Student: The target is an ABM domain-containing protein from Pseudomonadota.

Target sequence: MLHVVAVITAKPGQRAEILRELNAIVPRVREEEGCIEYGPALDHADSPQPFGADSLVVMEKWESKAALDRHLDAPALRAFIAATEGAVAGLSVHVLNPV

Starting minibinder: SQTITVNRGDGKATATLDEETLTFTVDLSDFEDASEEEKERIESEIRKATESEIRELKRLRRKGKRSPGASLAIMFLILKVILSALDNQ

Predicted starting complex, target first:
Amino acid sequence: MLHVVAVITAKPGQRAEILRELNAIVPRVREEEGCIEYGPALDHADSPQPFGADSLVVMEKWESKAALDRHLDAPALRAFIAATEGAVAGLSVHVLNPV
Amino acid sequence: SQTITVNRGDGKATATLDEETLTFTVDLSDFEDASEEEKERIESEIRKATESEIRELKRLRRKGKRSPGASLAIMFLILKVILSALDNQ
């Protein structure tokens, strides 16, 4: 099992569009083989160390490395990529082993 | 520019795509187990994996056309290569 934290940073003014497009694919991603958890999160208002007003976080759990690899080739992710038309400024992907 | 960072428990890889020149740089210096030869191989694999997308994006720009999602698609191709290379350790 792998945990993945993906931090997507939007270009100025574009986070809401990215979040909308991500939410549109969430049900499809959750049905992918080996997807345990997948969904966006934003900073809590009281967070002492926020990711930032232009950032959103995707919280993920995958059964295996192979499941994550299939997701990276999946139609749902391709649709997200096409729909976010230059709105993304950066991506930080953290792949974690549960302990 | 656009940046992708891949963190695993045994290392960090960073790739930066210059959106104007459509060139990328890869920093694999934080991988403890990677030789210079292995780092060069990974960079070559990234270049090969992204070659057709970059060529198509350059072609569209010469024609003044938009290429929705193309820069992000290149970043995800780089992510795939980095994750695959780390899997072979």
């Amino acid at each position: 099992m792998l945990h993945v934290v993906a931090v997507i940073t939007a270009k100025p003014g574009q986070r809401a569009e990215i979040l909308r497009e991500l939410n549109a694919i969430v049900p499809r991603v959750r049905e992918e083989e080996g997807c345990i958890e997948y969904g966006p999160a934003l900073d809590h208002a009281d967070s002492p160390q926020p990711f930032g007003a232009d950032s959103l976080v995707v919280m993920e759990k995958w059964e295996s490395k192979a499941a994550l690899d299939r997701h990276l080739d999946a139609p749902a992710l391709r649709a997200f990529i096409a729909a976010t038309e230059g709105a993304v400024a950066g991506l930080s992907v953290h792949v974690l082993n549960p302990v | 520019s656009q940046t992708i960072t891949v963190n695993r428990g045994d290392g960090k890889a960073t790739a930066t795509l210059d959106e104007e020149t459509l060139t990328f740089t890869v920093d694999l210096s934080d991988f403890e187990d990677a030789s210079e030869e292995e780092k060069e191989r990974i960079e070559s694999e990234i270049r090969k994996a992204t070659e057709s997308e970059i060529r198509e994006l350059k072609r569209l720009r010469r024609k003044g056309k938009r290429s929705p999602g193309a820069s992000l698609a290149i970043m995800f191709l780089i992510l795939k290569v980095i994750l695959s290379a780390l899997d072979n350790q």

Tutor: All structures and outcomes here are computed predictions, untested by experiment.

Student: True or false: with serine 84 to aspartate, in its second helix, the binder no longer binds as well as the starting design.

Tutor: False; it is predicted to bind about as well. Ser84 only grazes target Lys65. Aspartate forms a salt bridge with that lysine but also sits near the negative target Asp69, so attraction and repulsion may cancel. The mutation is not kept.

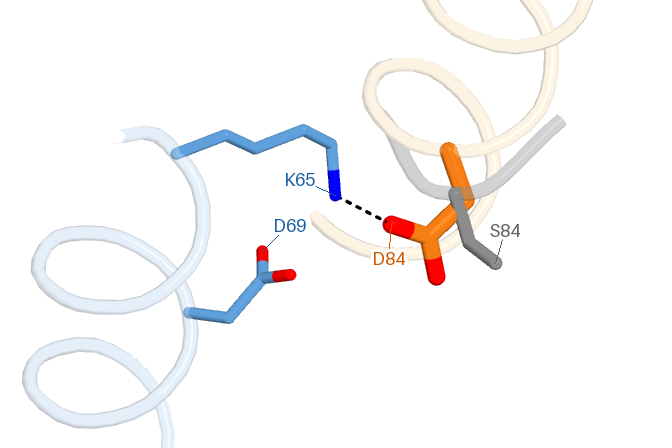
Binder serine 84 to aspartate beside target Lys65 and Asp69, with the old side chain gray, the new one orange and target residues blue. Throughout, dashed lines are the polar contacts of just the one model drawn; the text goes by what most predictions agree on, which may be fewer bonds.

Student: Verdict on threonine 3 to isoleucine, in the binder's first strand?

Tutor: Neutral in the prediction, so Thr3 stays. Either residue pairs with target Leu91 through backbone hydrogen bonding, which needs no particular side chain. Binder Met75 gains contact with target Gly90 and Leu91, to no evident benefit.

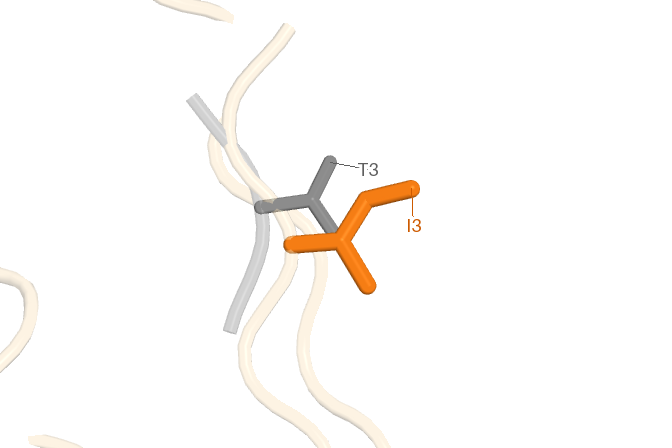
Binder threonine 3 to isoleucine, with no target residue near enough to draw.

Student: Statement: arginine 66 to lysine, in a binder loop, would impair recognition of the target. True?

Tutor: Not true; predicted recognition holds steady. Both side chains are positive, and neither keeps a consistent target contact in this comparison. Arg66 remains.

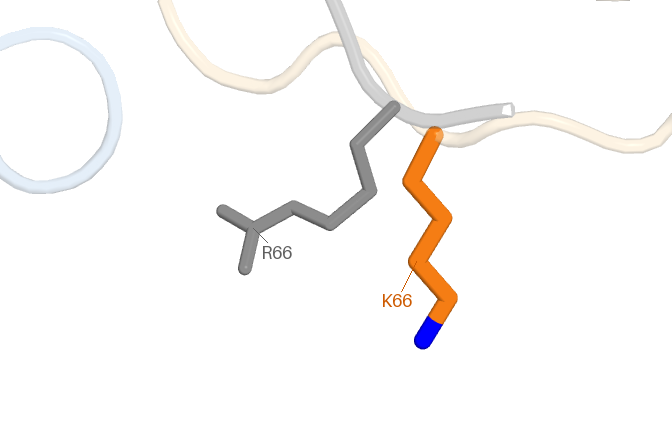
Binder arginine 66 to lysine, with the old binder overlaid on the new pose and no target residue near enough to draw.

Student: How would leucine 79 to arginine, in the binder's second helix, change the interaction?

Tutor: It is predicted to weaken it greatly. Leu79 rests against target Leu72 and Val93, whereas the arginine candidate cannot be placed on the target with confidence. This greasy patch probably cannot accommodate a buried charge. The starting design is still the best so far.

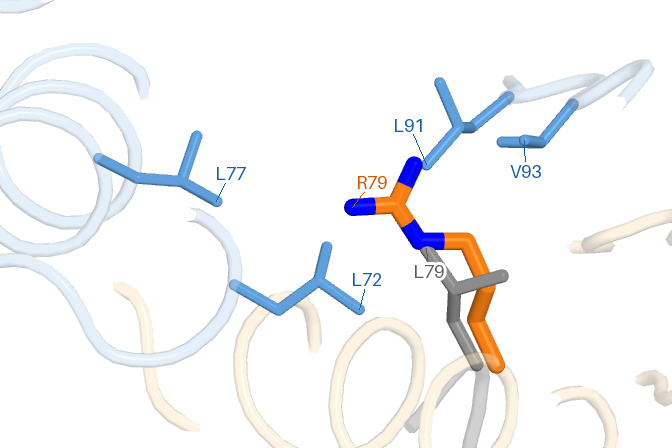
Binder leucine 79 to arginine, with target Leu72, Leu77, Leu91 and Val93.

Student: Does isoleucine 4 to leucine, in its first strand, make this a weaker binder?

Tutor: No, a much stronger one by prediction, and it becomes the best design so far. Both residues lie against target Leu91, but the surroundings shift. Binder Thr3 gains backbone hydrogen bonding with target Ala89, binder Arg8 meets target Val95, and binder Phe76 takes over from Leu79 against target Leu72. Moving the side chain's branch away from the backbone may let the strand settle better.

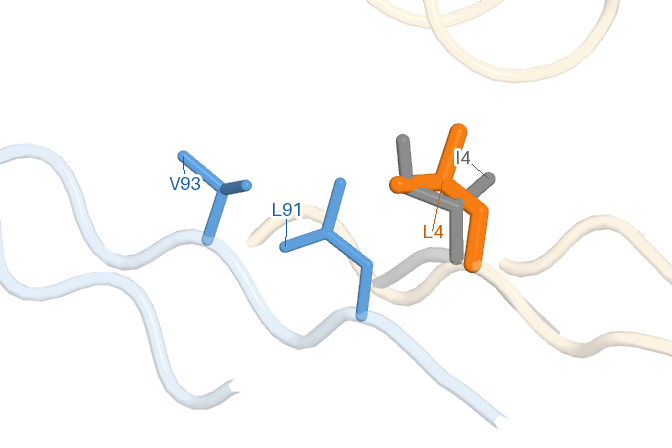
Binder isoleucine 4 to leucine, with target Leu91 and Val93.

Student: True or false: with serine 84 to aspartate on top of Leu4, the binder falls behind the best design so far.

Tutor: False; modelled binding is about the same. A faint contact with target Lys65 again becomes a salt bridge, perhaps offset by target Asp69. Serine stays.

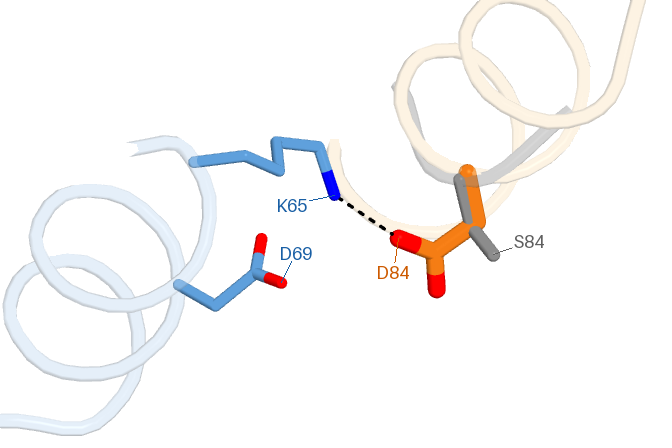
Binder serine 84 to aspartate, with target Lys65 and Asp69.

Student: Verdict on glycine 9 to phenylalanine, in the loop after the binder's first strand?

Tutor: Neutral, as computed, and not carried forward. Glycine brushes target Val95, while the ring merely skims target Asn97, and binder Arg8 loses its contact with Val95. The added bulk seems to find no pocket.

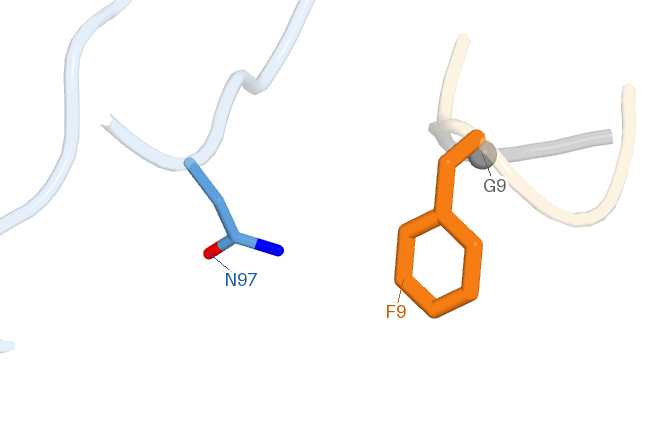
Binder glycine 9 to phenylalanine, with target Asn97.

Student: Statement: proline 68 to leucine, in the loop before the binder's second helix, would impair recognition. True?

Tutor: True, predicted recognition suffers, so proline stays. Pro68 sits against target Glu85, which leucine hardly reaches. Binder Arg66 also loses a salt bridge it makes with Glu85 in the best design so far, though binder Leu79 regains target Leu72. Proline's rigid ring may help position the loop.

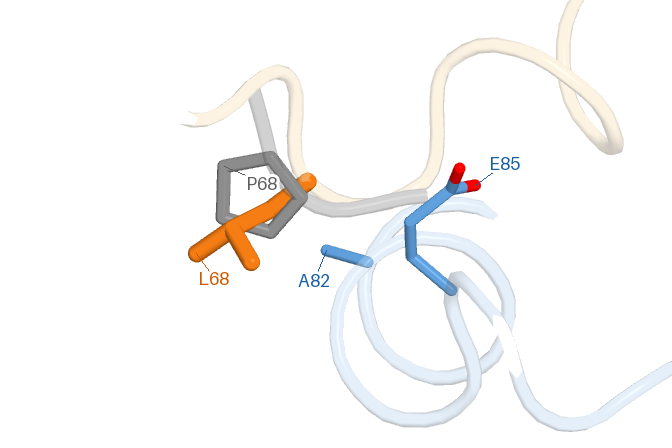
Binder proline 68 to leucine, with target Ala82 and Glu85.

Student: How would glycine 69 to isoleucine, next along that loop, change the interaction?

Tutor: The prediction is that it likely wouldn't, and glycine is retained. Gly69 lightly touches target Ile81, Ala82 and Glu85; isoleucine grazes only Glu85. Binder Arg66 loses its salt bridge here too, so that loss alone probably doesn't explain the proline result.

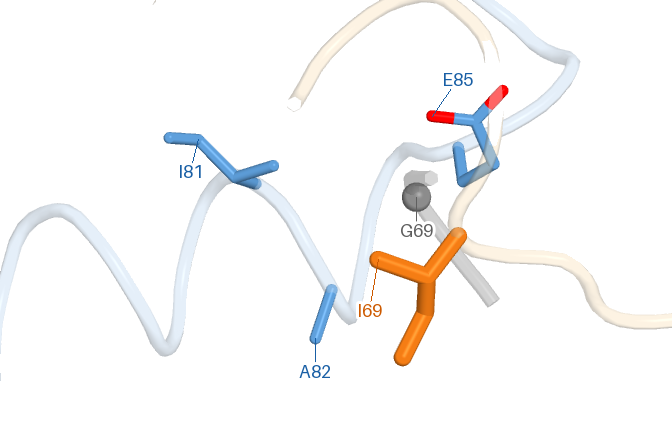
Binder glycine 69 to isoleucine, with target Ile81, Ala82 and Glu85.

Student: Does valine 6 to methionine, in its first strand, make this a weaker binder?

Tutor: Yes, it is predicted to be weaker, so Val6 stays. Both residues make only slight contact with target Val93, but binder Arg8 comes away from target Val95. Valine's preference for strands may matter; the contacts leave the cause uncertain.

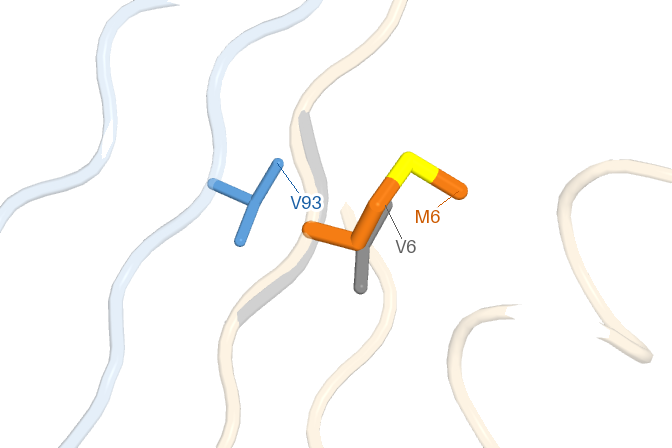
Binder valine 6 to methionine, with target Val93.

Student: True or false: with leucine 72 to methionine in its own second helix, the binder binds less well than the best design so far.

Tutor: False; expected binding is about equal. Methionine covers target Ile81 and Val88 as leucine does, suggesting that either hydrophobic chain suits the site. The bridge from binder Arg66 to target Glu85 goes without apparent cost. Leucine remains.

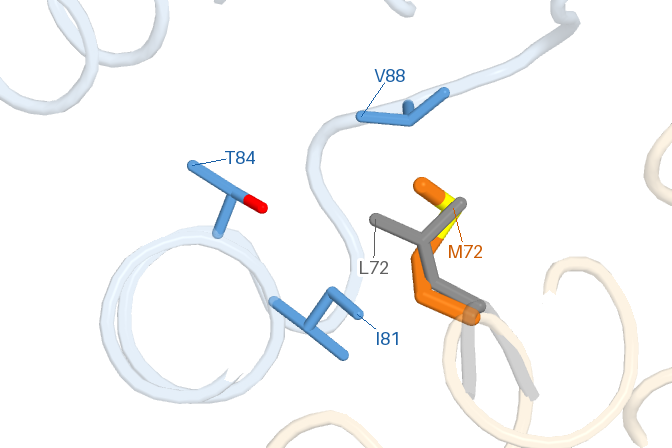
Binder leucine 72 to methionine, with target Ile81, Thr84 and Val88.

Student: Verdict on leucine 4 to threonine, back in the binder's first strand?

Tutor: Strongly detrimental in the prediction, so Leu4 is kept. Smaller and more polar, threonine scarcely reaches target Leu91, and binder Thr3 loses its backbone pairing with target Ala89. Binder Met75 meets Leu91 without making up the loss. Threonine and isoleucine both branch next to the backbone and both trail leucine, so shape probably matters alongside hydrophobicity.

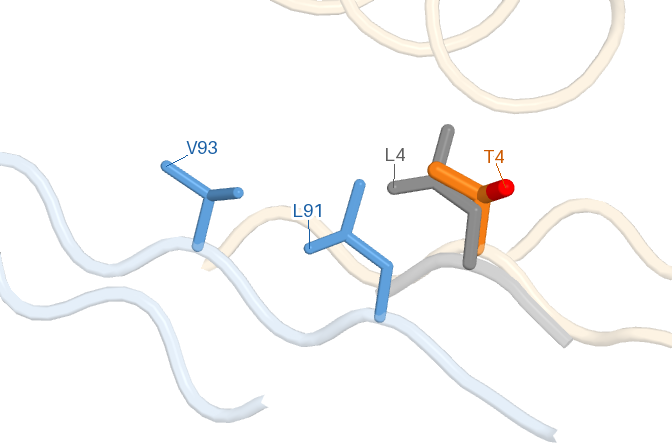
Binder leucine 4 to threonine, with target Leu91 and Val93.

Student: Statement: leucine 83 to tyrosine, in the binder's second helix, would impair recognition. True?

Tutor: True, predicted recognition is badly impaired, and the candidate is dropped. Leu83 lightly touches target Lys65, Leu68, Leu72 and Val95. Tyrosine presses more closely on Lys65, Leu68 and Val95, while binder Arg66 loses its bridge to target Glu85. Closer contact need not help: the large ring may crowd the site or bury its hydroxyl unfavorably.

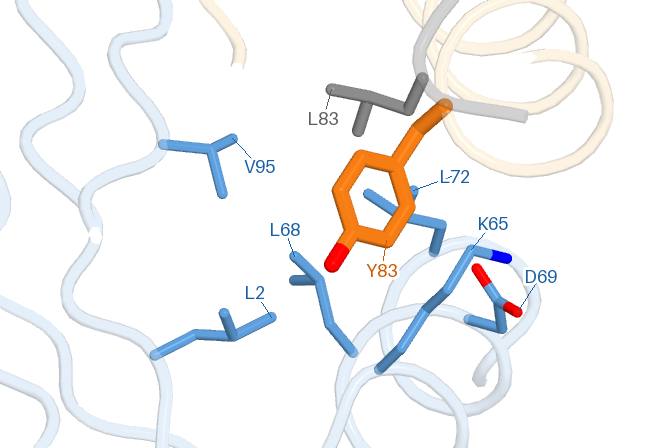
Binder leucine 83 to tyrosine, with target Leu2, Lys65, Leu68, Asp69, Leu72 and Val95.

Student: How would alanine 70 to glycine, in the loop before the binder's second helix, change the interaction?

Tutor: It is predicted to strengthen it greatly, making this the best design so far. Ala70 has no lasting target contact, while glycine just reaches target Glu85. Binder Leu72 gains target Thr84, and binder Phe76 loses target Leu72. Those small shifts hardly explain the gain; glycine may allow a backbone turn that seats the helix better.

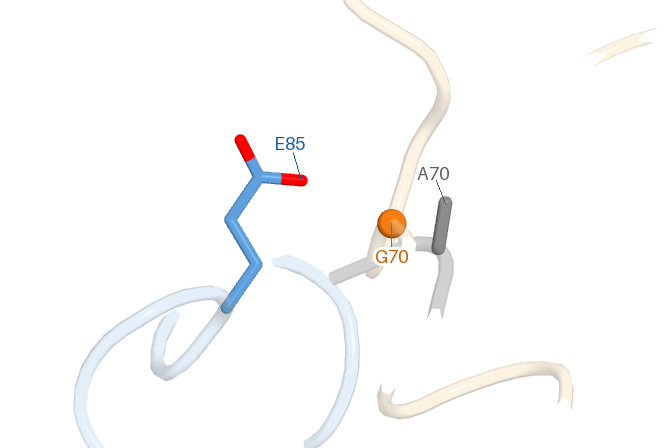
Binder alanine 70 to glycine, with target Glu85.

Student: Does serine 67 to alanine, in the same loop, make this a weaker binder?

Tutor: No, computed binding is essentially unchanged, and Ser67 stays. Either residue only brushes target Glu85, so the hydroxyl seems dispensable. Binder Leu72 trades contact with target Thr84 for Glu85.

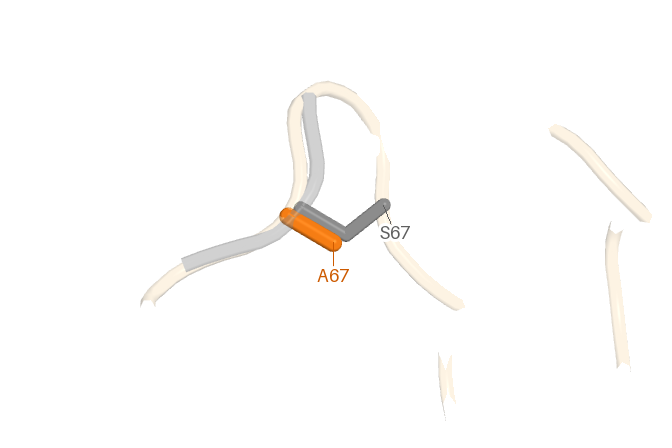
Binder serine 67 to alanine, with no target residue near enough to draw.

Student: True or false: with glycine 70 to arginine, the binder no longer matches the best design so far.

Tutor: True, it is predicted to bind far less well, so Gly70 is kept. Arginine gives up the light touch on target Glu85 and finds no stable partner. Binder Leu72 loses target Thr84, and binder Phe76 returns to target Leu72. That resembles the alanine arrangement, supporting the idea that this loop benefits from glycine's backbone freedom.

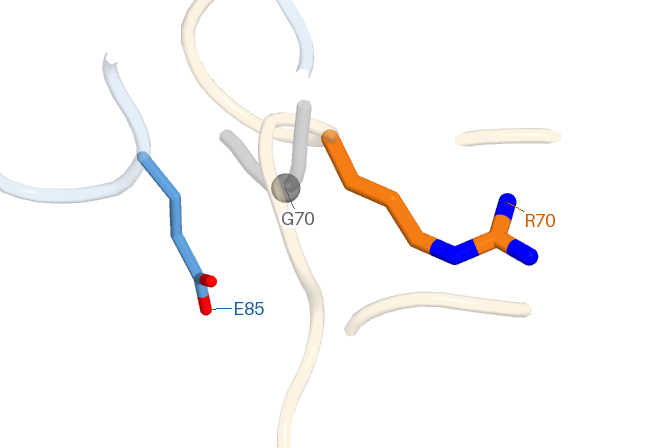
Binder glycine 70 to arginine, with target Glu85.

Student: Verdict on serine 84 to aspartate, now that the binder carries Leu4 and Gly70?

Tutor: Neutral again by prediction, and not adopted. Serine grazes target Lys65; this time aspartate forms no salt bridge, yet still lies near the like charge of target Asp69. Binder Leu72 also loses target Thr84. Cancelling charges therefore can't be the whole explanation, and this position may simply contribute little.

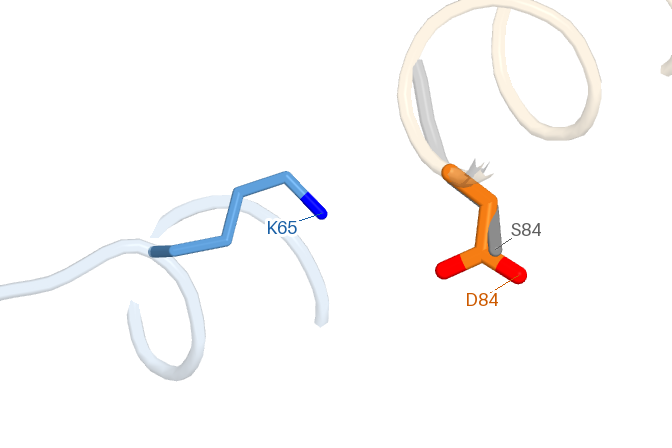
Binder serine 84 to aspartate, with target Lys65.

Student: Which design is best overall?

Tutor: The one combining isoleucine 4 to leucine with alanine 70 to glycine. It is predicted to bind far better than the start, with a confidently modelled interface.

Final sequence: SQTLTVNRGDGKATATLDEETLTFTVDLSDFEDASEEEKERIESEIRKATESEIRELKRLRRKGKRSPGGSLAIMFLILKVILSALDNQ

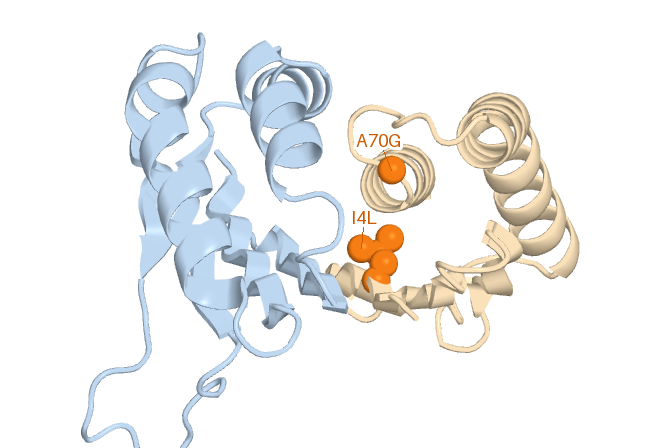
The whole final complex, with the target pale blue, the binder pale orange and side chains that differ from the start as orange spheres.

Student: What does this target want from a binder?

Tutor: The predictions favor a strand paired with the target's own, beside a hydrophobic helix face. Binder Thr3, Thr5 and Asn7 hydrogen bond through their backbones along target Ala89, Leu91, Val93 and Val95. Leucine is the preferred side chain at binder position 4, against target Leu91, and valine outdoes methionine at position 6.

On the helix, binder Leu72, Phe76 and Leu79 cover target Leu77, Ile81, Val88, Leu91 and Val93, with methionine tolerated at binder position 72. Salt bridges join binder Lys80 to target Asp73 and binder Glu19 to target Lys11, though no candidate tests their worth. In the binder loop near target Glu85, the predictions favor Pro68 and Gly70, probably for their backbone shapes.

They disfavor arginine at binder positions 79 and 70, small polar threonine at 4 and bulky tyrosine at 83. An added salt bridge at binder position 84 brings no predicted gain.